The target is the acyl carrier protein of Serratia.

Target sequence: METIGQRVLGTLAKLQGINKSNMSIDADFFFDLEMDSLDRVEALTLLEQEFGMTIPLADAAKFSRVRDVVDYLTPHLSGV

Starting antibody Fv, with heavy (HC) and light (LC) chains each numbered sequentially: VH: DVQLQESGPGLVKPSQSLSLTCTVTGYSLTSSKAKNWIRQFPGNKLEWMGYIKRDGRTYYNPSLKSRISITRDTSKNQFFLQLNSVTTEDTATYYCAIRRSGREYWGQGTLVTVSA VL: DIVLTQSPTIMSVSPGEKVTLTCSASSSVVLPILYWYQQKPGSSPKVWIYSASNLASGVPARFSGSGSGTSYSLTISSMEAEDAASYFCLQDFLADFTFGGGTKLELK

A model of the two together, with the target as the first chain:
């Protein structure tokens, strides 16, 4: 069973065209992943699809690293 | 060391095309995600002109969309700007820029004057 | 049609004073990336702050950035002579990059 972190890394790595083993959970969206604003919107859409939920734009605006996404999602998904 | 150098004619006549080359050393353009052109007008106002992504997709400033073309040749480690149908209002210093590992590298800029 | 307004066009500040530069967007957009650039005469612009609040490499700790939506600030906690430069904000919205008009920061 994949962790939330593995699922996030997989989703973002697919968007970036790389293997998820080559992406750090501490990767910075701007610095390490070199994402422009189009890439960030695409990533948000794919994350919403992967986890079956809506991520408010005000919350998504606060994400700067992959781990921020994982930390955000964890409490929303732990009630399953 | 990553270095960028703009080259091309410094003087272009109205209604002609402006063509510039950005030559990159110290970094392979096959690894670069975005290759940008920016210009700065007399009076220091900046305008981002457009960029070309690693996969070849291009994104242009809407004000320039009908006149601009950005291309690349990764085998020569170069990327290019073409701006068609220039007027004196296109007189500016033109910069190329790339991003690598959270840093942004700019050329020194080249002045292009559009004058009869 | 988004306009980034930086006012005033010129700001004169004494050494050691706190500086706040502002950048106001005419409307809010979805998931923008906000940058600040520093430019000294004779040099190309340098990214100074990215994603509104993250300092670029080599930027002194006296600089900070904040803001969201339509209102952004660059702050220098204590003005140094080397901080005299022009500062530009840039917003990236879906590959629509818009520069502010800039503020020239001068040492008094």
């Amino acid at each position: 069973m994949e962790t939330i972190g593995q699922r996030v890394l997989g989703t973002l790595a697919k968007l970036q065209g790389i293997n998820k083993s080559n992406m750090s959970i501490d990767a910075d969206f701007f610095f390490d992943l070199e994402m422009d604003s189009l890439d960030r919107v695409e990533a948000l859409t794919l994350l919403e699809q992967e986890f079956g939920m809506t991520i408010p734009l005000a919350d998504a605006a606060k994400f700067s690293r992959v781990r921020d996404v994982v930390d955000y999602l964890t409490p929303h998904l732990s009630g399953v | 060391d990553v270095q960028l150098q703009e080259s091309g004619p410094g003087l272009v006549k109205p209604s002609q095309s402006l063509s510039l080359t950005c030559t990159v050393t110290g970094y392979s353009l096959t690894s670069s995600k975005a290759k940008n052109w920016i210009r700065q007008f007399p009076g220091n106002k900046l305008e981002w002109m457009g960029y070309i992504k690693r996969d070849g997709r291009t994104y242009y400033n809407p004000s320039l969309k009908s006149r601009i073309s950005i291309t690349r040749d990764t085998s020569k480690n170069q990327f290019f700007l073409q701006l068609n149908s220039v007027t004196t209002e296109d007189t500016a210093t033109y910069y190329c820029a790339i991003r690598r590992s959270g840093r942004e590298y700019w050329g020194q800029g080249t002045l292009v004057t559009v004058s009869a | 049609d988004i306009v980034l307004t930086q006012s005033p066009t010129i700001m004169s500040v004494s050494p050691g004073e706190k500086v706040t530069l502002t950048c106001s967007a005419s409307s809010s957009v979805v998931l923008p990336i906000l940058y600040w650039y520093q430019q000294k005469p004779g040099s190309s612009p340098k990214v100074w702050i990215y994603s509104a609040s993250n300092l670029a490499s080599g930027v002194p700790a006296r600089f900070s950035g904040s803001g969201s939506g339509t209102s952004y600030s660059l702050t220098i906690s204590s003005m140094e002579a080397e901080d005299a430069a022009s500062y530009f904000c840039l917003q990236d919205f879906l590959a629509d990059f818009t520069f502010g008009g800039g503020t020239k920061l001068e040492l008094k």

All structures and outcomes here are computed, and none has been tested experimentally.

## Trial 1

HC Y51E + LC D92G weakens the modelled interaction, so the starting design remains the incumbent. Originally, HC Y51 in CDR-H2 hydrogen-bonds to target D36, and LC D92 in CDR-L3 to target S37. The variant has no reliable placement. Glutamate may repel target D36, and glycine has no side chain to bond with.

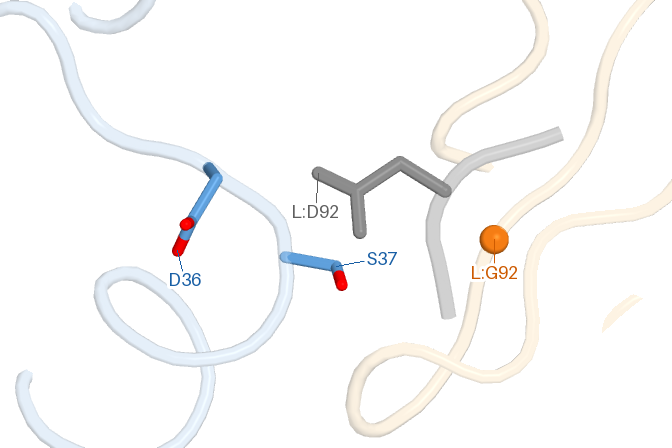
LC D92G near target D36 and S37, with the old side chain gray, the new orange and target residues blue. Each close-up shows one of several predicted models, with close polar atoms joined by dashes; a bond that most other predictions lack is treated as absent in the text.

## Trial 2

HC K33R + HC R99L + LC F93D leaves the modelled interaction essentially unchanged and is not kept. HC R33 in CDR-H1 adds a backbone bond to target E34, while HC L99 in CDR-H3 retains target F30 and reaches E34. LC L31 loses target A60, possibly offsetting these additions.

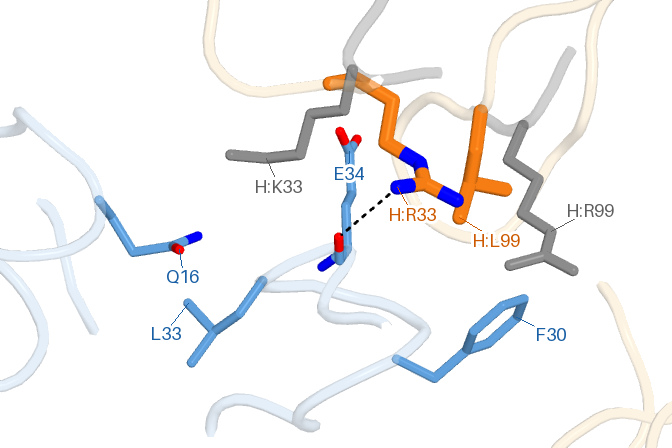
HC K33R + HC R99L near target Q16, F30, L33 and E34.

## Trial 3

LC D92Y + LC L94H gives a predicted loss and is dropped. Both original residues bond to target S37, and LC L94 also covers the helical target residues L38 and V41. No dependable pose emerges, perhaps because the rings fit poorly around target S37.

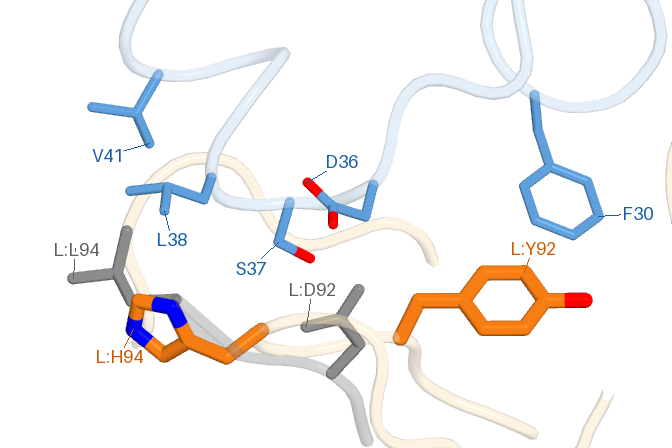
LC D92Y + LC L94H near target F30, D36, S37, L38 and V41.

## Trial 4

With HC K33N + HC S101N, the modelled interface improves, making this the incumbent. HC K33 only rested against target E34, whereas HC N33 also hydrogen-bonds to target Q16, L33 and E34. HC A34 and HC R54 gain bonds too. A short amide plausibly suits this loop's exposed backbone, though the peripheral HC N101 may contribute.

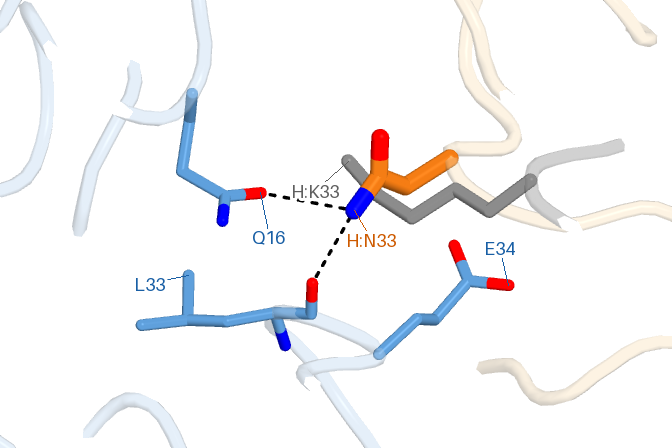
HC K33N near target Q16, L33 and E34.

## Trial 5

LC V30D + LC F93Y + LC L94Y makes no appreciable predicted difference, and the incumbent stays. LC D30 sits closer to target L57, and LC Y94 adds target V41 to its contacts with S37 and L38. LC position 93 still only grazes target S37.

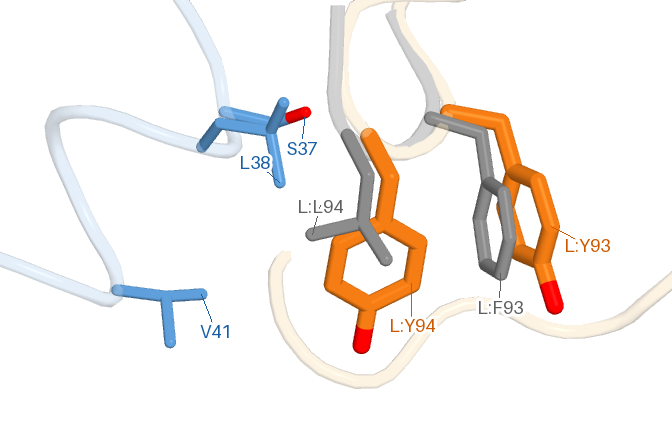
LC L94Y + LC F93Y near target S37, L38 and V41.

## Trial 6

HC Y51S + LC A95K makes the modelled interaction much weaker and is discarded. Serine loses the tyrosine's bond and packing with target D36. LC K95 forms a salt bridge there but gives up the backbone bond to target S37, and bonds to target Q16 and L33 disappear. The new charge pair evidently cannot compensate.

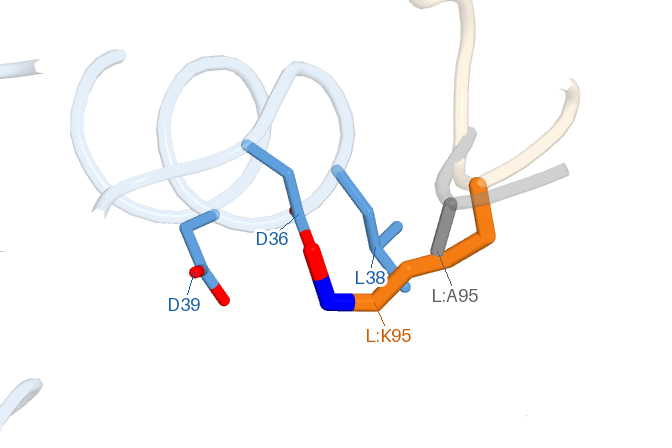
LC A95K near target D36, L38 and D39.

## Trial 7

A large predicted loss rules out HC S32G + LC D92K, which has no trustworthy pose. HC S32 scarcely met target E34, whereas LC D92 bonded to both backbone and side chain of target S37. Lysine cannot accept hydrogen bonds as aspartate does, making it the likelier cause.

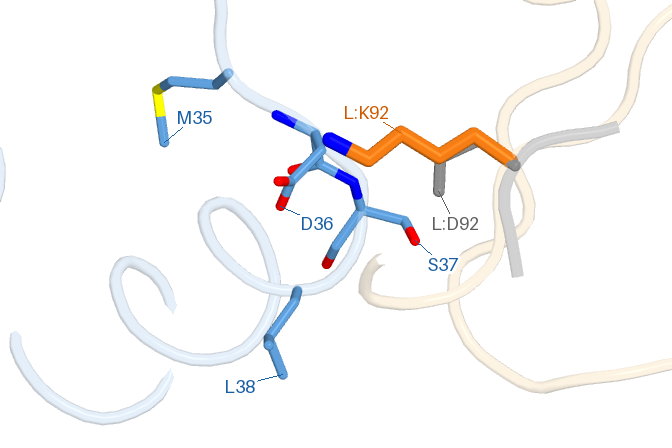
LC D92K, overlaid on the earlier pose, near target M35, D36, S37 and L38.

## Trial 8

The modelled interface deteriorates with HC Y59R + HC G102I + LC F93I, so the incumbent stands. HC R59 still lies against target L38, HC I102 meets target F31, and HC R57 pairs with target D39. However, bonds to target Q16 and F30 vanish, suggesting that the new side chains displace neighboring loops.

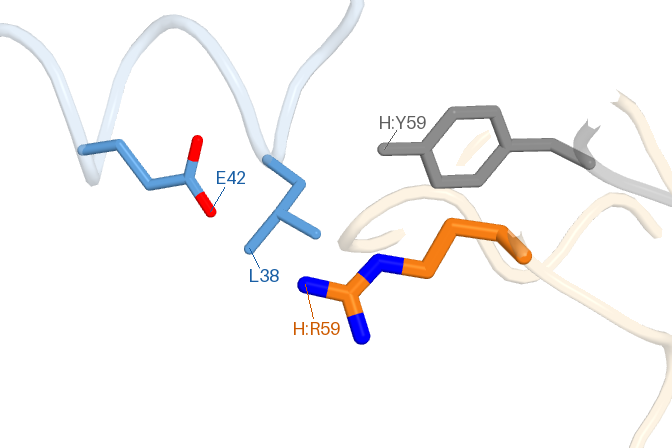
HC Y59R near target L38 and E42.

## Trial 9

HC A34S + HC R99M + LC F93Y brings a predicted loss and is set aside. HC A34 bonded to target E34, and HC R99 bonded to target F30 while touching F31 and E34. Neither replacement holds a lasting contact, and HC N33 loses bonds too, so the grip on this loop appears to loosen.

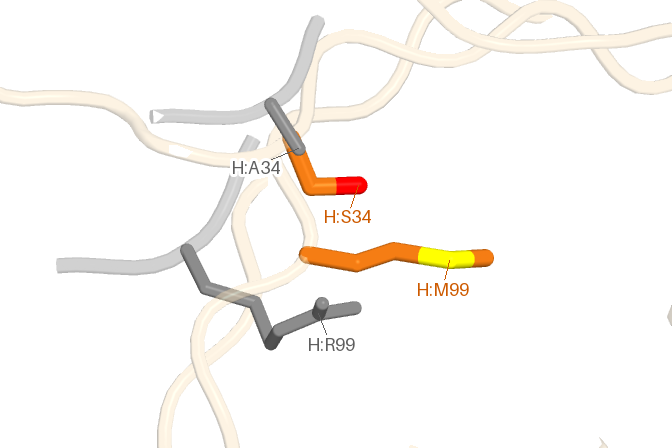
HC R99M + HC A34S, with the old binder overlaid on the new pose and no target residue near enough to draw.

## Trial 10

HC A34I + LC L31F + LC L94Y strengthens the modelled interaction and becomes the incumbent. In CDR-L1, LC L31 reached only target A61, but LC F31 spans target R40, V41, L57, A60 and A61. HC I34 adds packing against target E34, and LC Y94 against target V41. Broader nonpolar coverage seems to outweigh lost bonds to target Q16 and L33, though no edit is isolated.

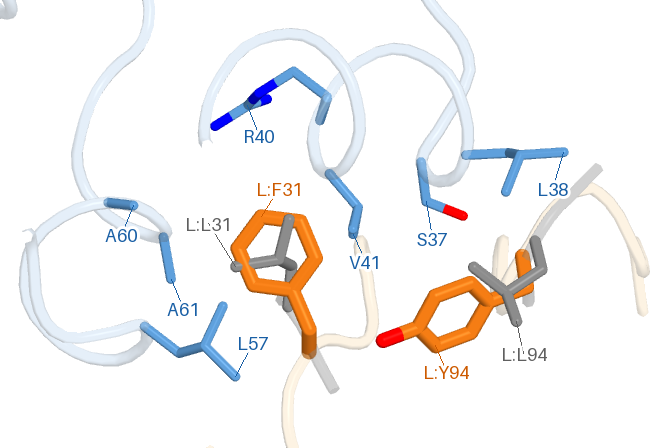
LC L31F + LC L94Y near target S37, L38, R40, V41, L57, A60 and A61.

## Trial 11

HC N33F + HC R99S + HC R103L produces a large predicted loss and is not retained. HC F33 rests on target D32 and E34 without the asparagine's hydrogen bonds. HC S99 keeps target F31 but loses F30, probably for lack of reach, and HC L103 loses a marginal contact.

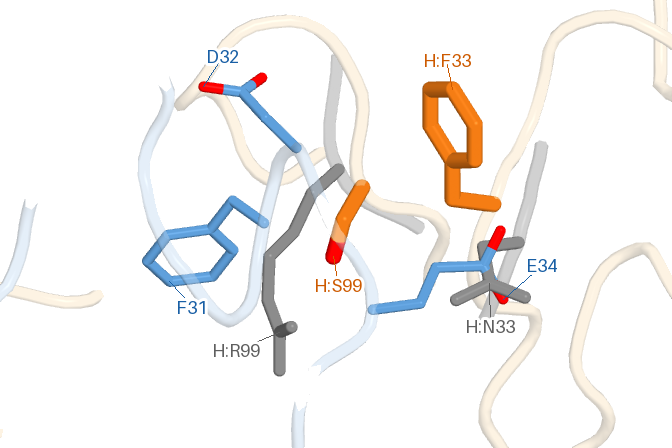
HC N33F + HC R99S near target F31, D32 and E34, with the old binder overlaid on the new pose.

## Trial 12

With HC I34A + HC R99L + LC F31L, the modelled interface deteriorates sharply, and the incumbent holds. LC L31 retreats to target A61 alone, HC A34 hardly reaches target E34, and HC L99 trades target F30 and F31 for E34. Since HC R99L was tolerated in trial 2, the two reversions may account for much of the loss.

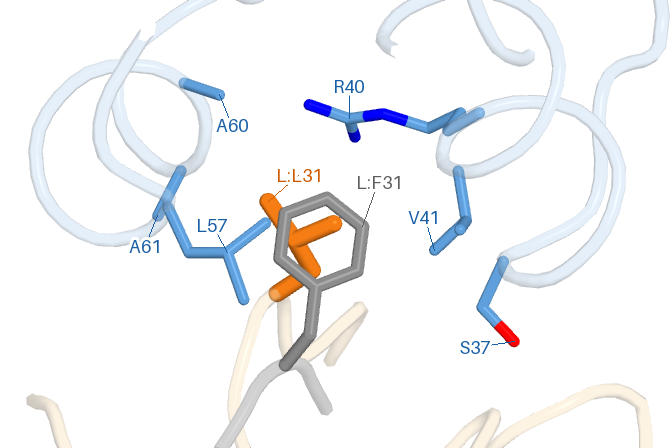
LC F31L near target S37, R40, V41, L57, A60 and A61.

## Trial 13

LC F31M + LC F93V + LC Y94W weakens the modelled interaction and is dropped. LC W94 preserves the tyrosine's contacts, but LC M31 keeps only target R40 and V41, losing L57, A60 and A61. A flexible chain probably covers this helical patch less well than a ring.

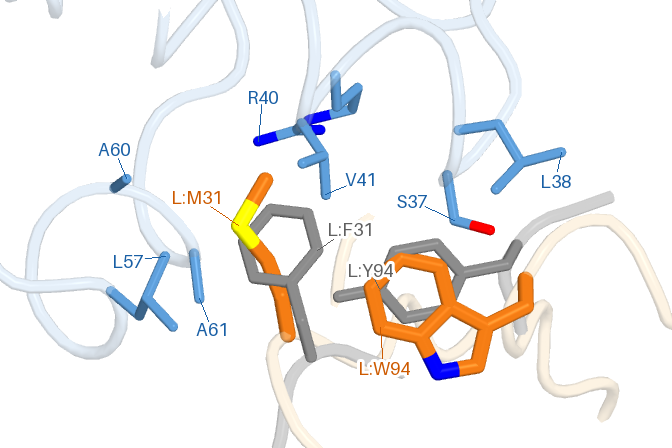
LC F31M + LC Y94W near target S37, L38, R40, V41, L57, A60 and A61.

## Trial 14

HC R99G + HC R100S + LC D92P is rejected with a large predicted loss. HC G99 leaves target F30 and F31, and LC P92 exchanges the bonds to target S37 for contact with F30. New bonds to target D28 and F31, with separation from L57, suggest a shifted pose.

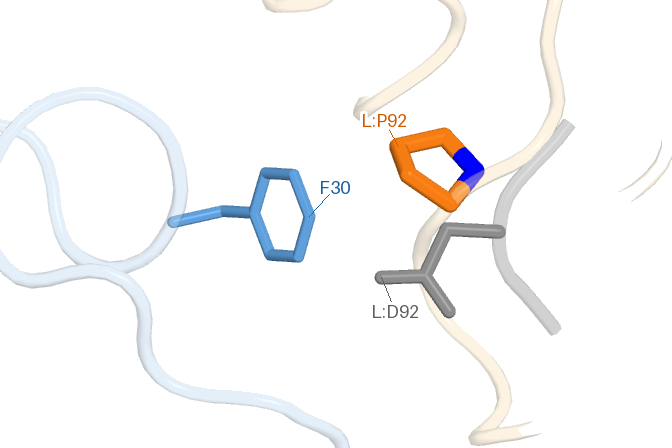
LC D92P near target F30, with the old binder overlaid on the new pose.

## Trial 15

HC I34S + HC R99Q + HC N101S leaves the modelled interaction far weaker, and the incumbent remains. HC S34 loses target E34, and HC Q99 loses target F30 and F31. LC D92 now lies close to target D36, a likely repulsion, despite a new salt bridge from HC R57 to target E42.

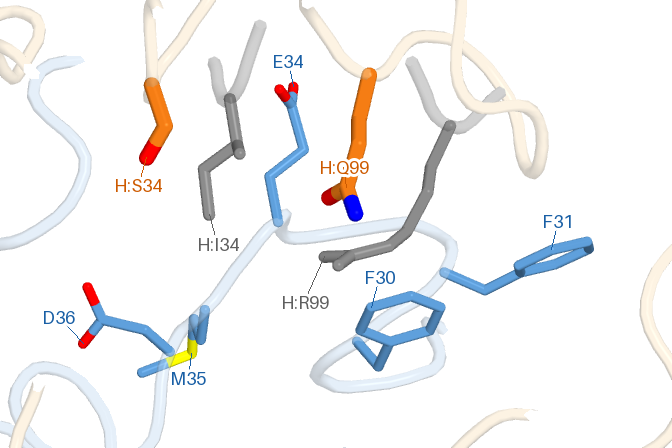
HC R99Q + HC I34S near target F30, F31, E34, M35 and D36.

## Trial 16

LC V29A + LC I33L + LC F93Y yields a predicted gain and becomes the incumbent. The edited residues' own contacts do not explain it: LC A29 stays clear of the target, LC L33 still meets target S37, and LC Y93 skims it. The effect may be indirect, as HC R54 gains target I18, HC R99 bonds to target F30, and LC P32 reaches target A61, although LC Y94 loses target V41.

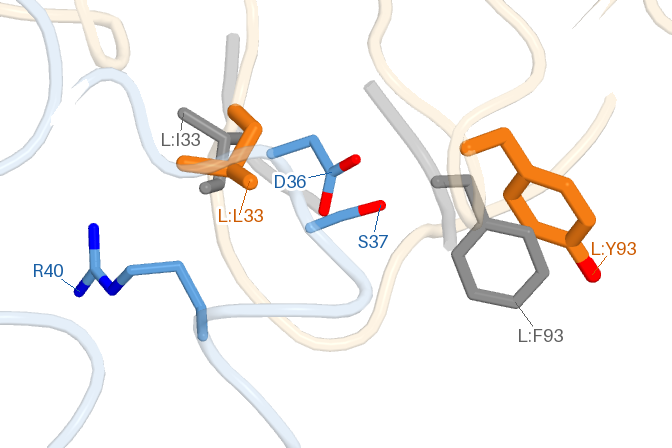
LC I33L + LC F93Y near target D36, S37 and R40.

## Trial 17

The modelled interface deteriorates greatly with HC N33H + HC R99M + LC Y50L, which is discarded. All three positions keep some packing but lose hydrogen bonds: HC 33 to target E34, HC 99 to target F30, and framework position LC 50 to target D28. Packing alone seems insufficient on this loop.

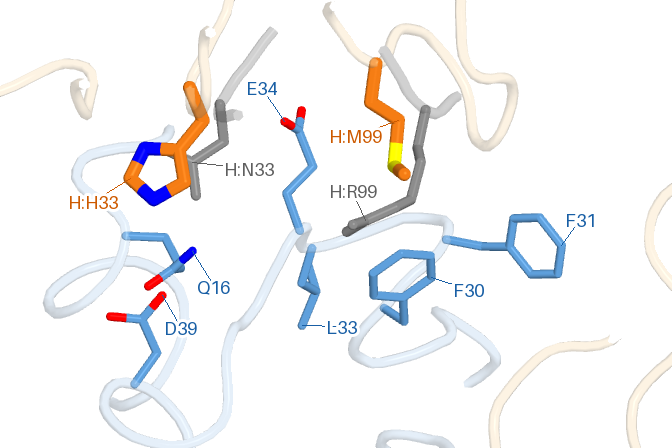
HC N33H + HC R99M near target Q16, F30, F31, L33, E34 and D39.

## Trial 18

HC R100M + LC F31M + LC Y35A gives a predicted loss and is not kept. LC M31 gains target S37 and a backbone bond to R40 but loses A61. LC A35 no longer reaches target F30, and HC G102 loses its bond to target D32. Removing both rings may cost more than the new contacts return.

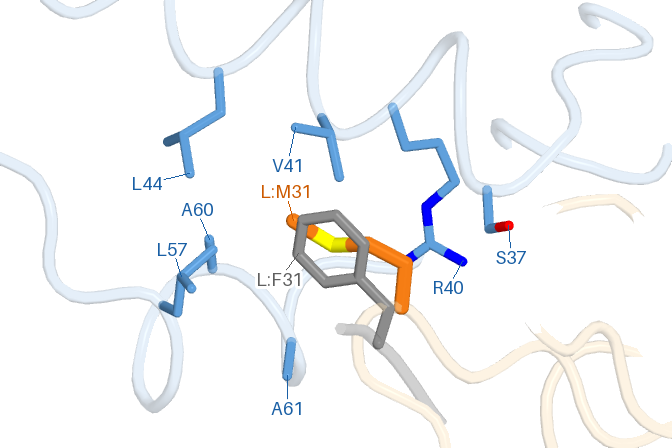
LC F31M near target S37, R40, V41, L44, L57, A60 and A61.

## Final design and target preferences

The best design comes from trial 16 and carries HC K33N + HC A34I + HC S101N + LC V29A + LC L31F + LC I33L + LC F93Y + LC L94Y. Its modelled interaction is much stronger than the starting design's, and its interface is confidently predicted.

Final sequence: VH: DVQLQESGPGLVKPSQSLSLTCTVTGYSLTSSNIKNWIRQFPGNKLEWMGYIKRDGRTYYNPSLKSRISITRDTSKNQFFLQLNSVTTEDTATYYCAIRRNGREYWGQGTLVTVSA VL: DIVLTQSPTIMSVSPGEKVTLTCSASSSAVFPLLYWYQQKPGSSPKVWIYSASNLASGVPARFSGSGSGTSYSLTISSMEAEDAASYFCLQDYYADFTFGGGTKLELK

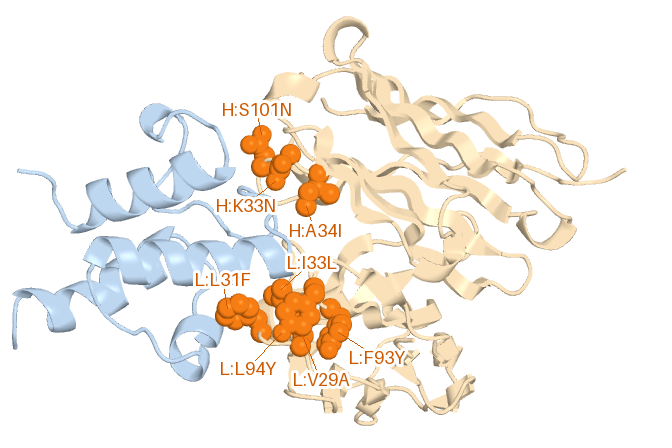
The final complex, with the target pale blue, the binder pale orange and changed side chains as orange spheres.

Because edits came in groups, single-position preferences are inferences. Around target D36 and S37, the predictions favor hydrogen bonding from HC Y51 and LC D92, with HC K53 pairing with target D36 and D39. Every variant replacing HC Y51 or LC D92 fares worse.

On the target loop from D28 to E34, they favor bonding combined with packing: a short amide at HC 33, isoleucine at HC 34, arginine at HC 99, and tyrosines at LC 35 and LC 50. On the target helices, they favor phenylalanine at LC 31 across R40, V41, A60 and A61, with HC Y59, LC Y94 and LC A95 covering target L38. LC 93 remains peripheral whatever its side chain.

The predictions argue against shrinking these packing residues, exchanging hydrogen bonds for bulk alone, or adding salt bridges at the expense of the contacts around target F30, E34 and S37.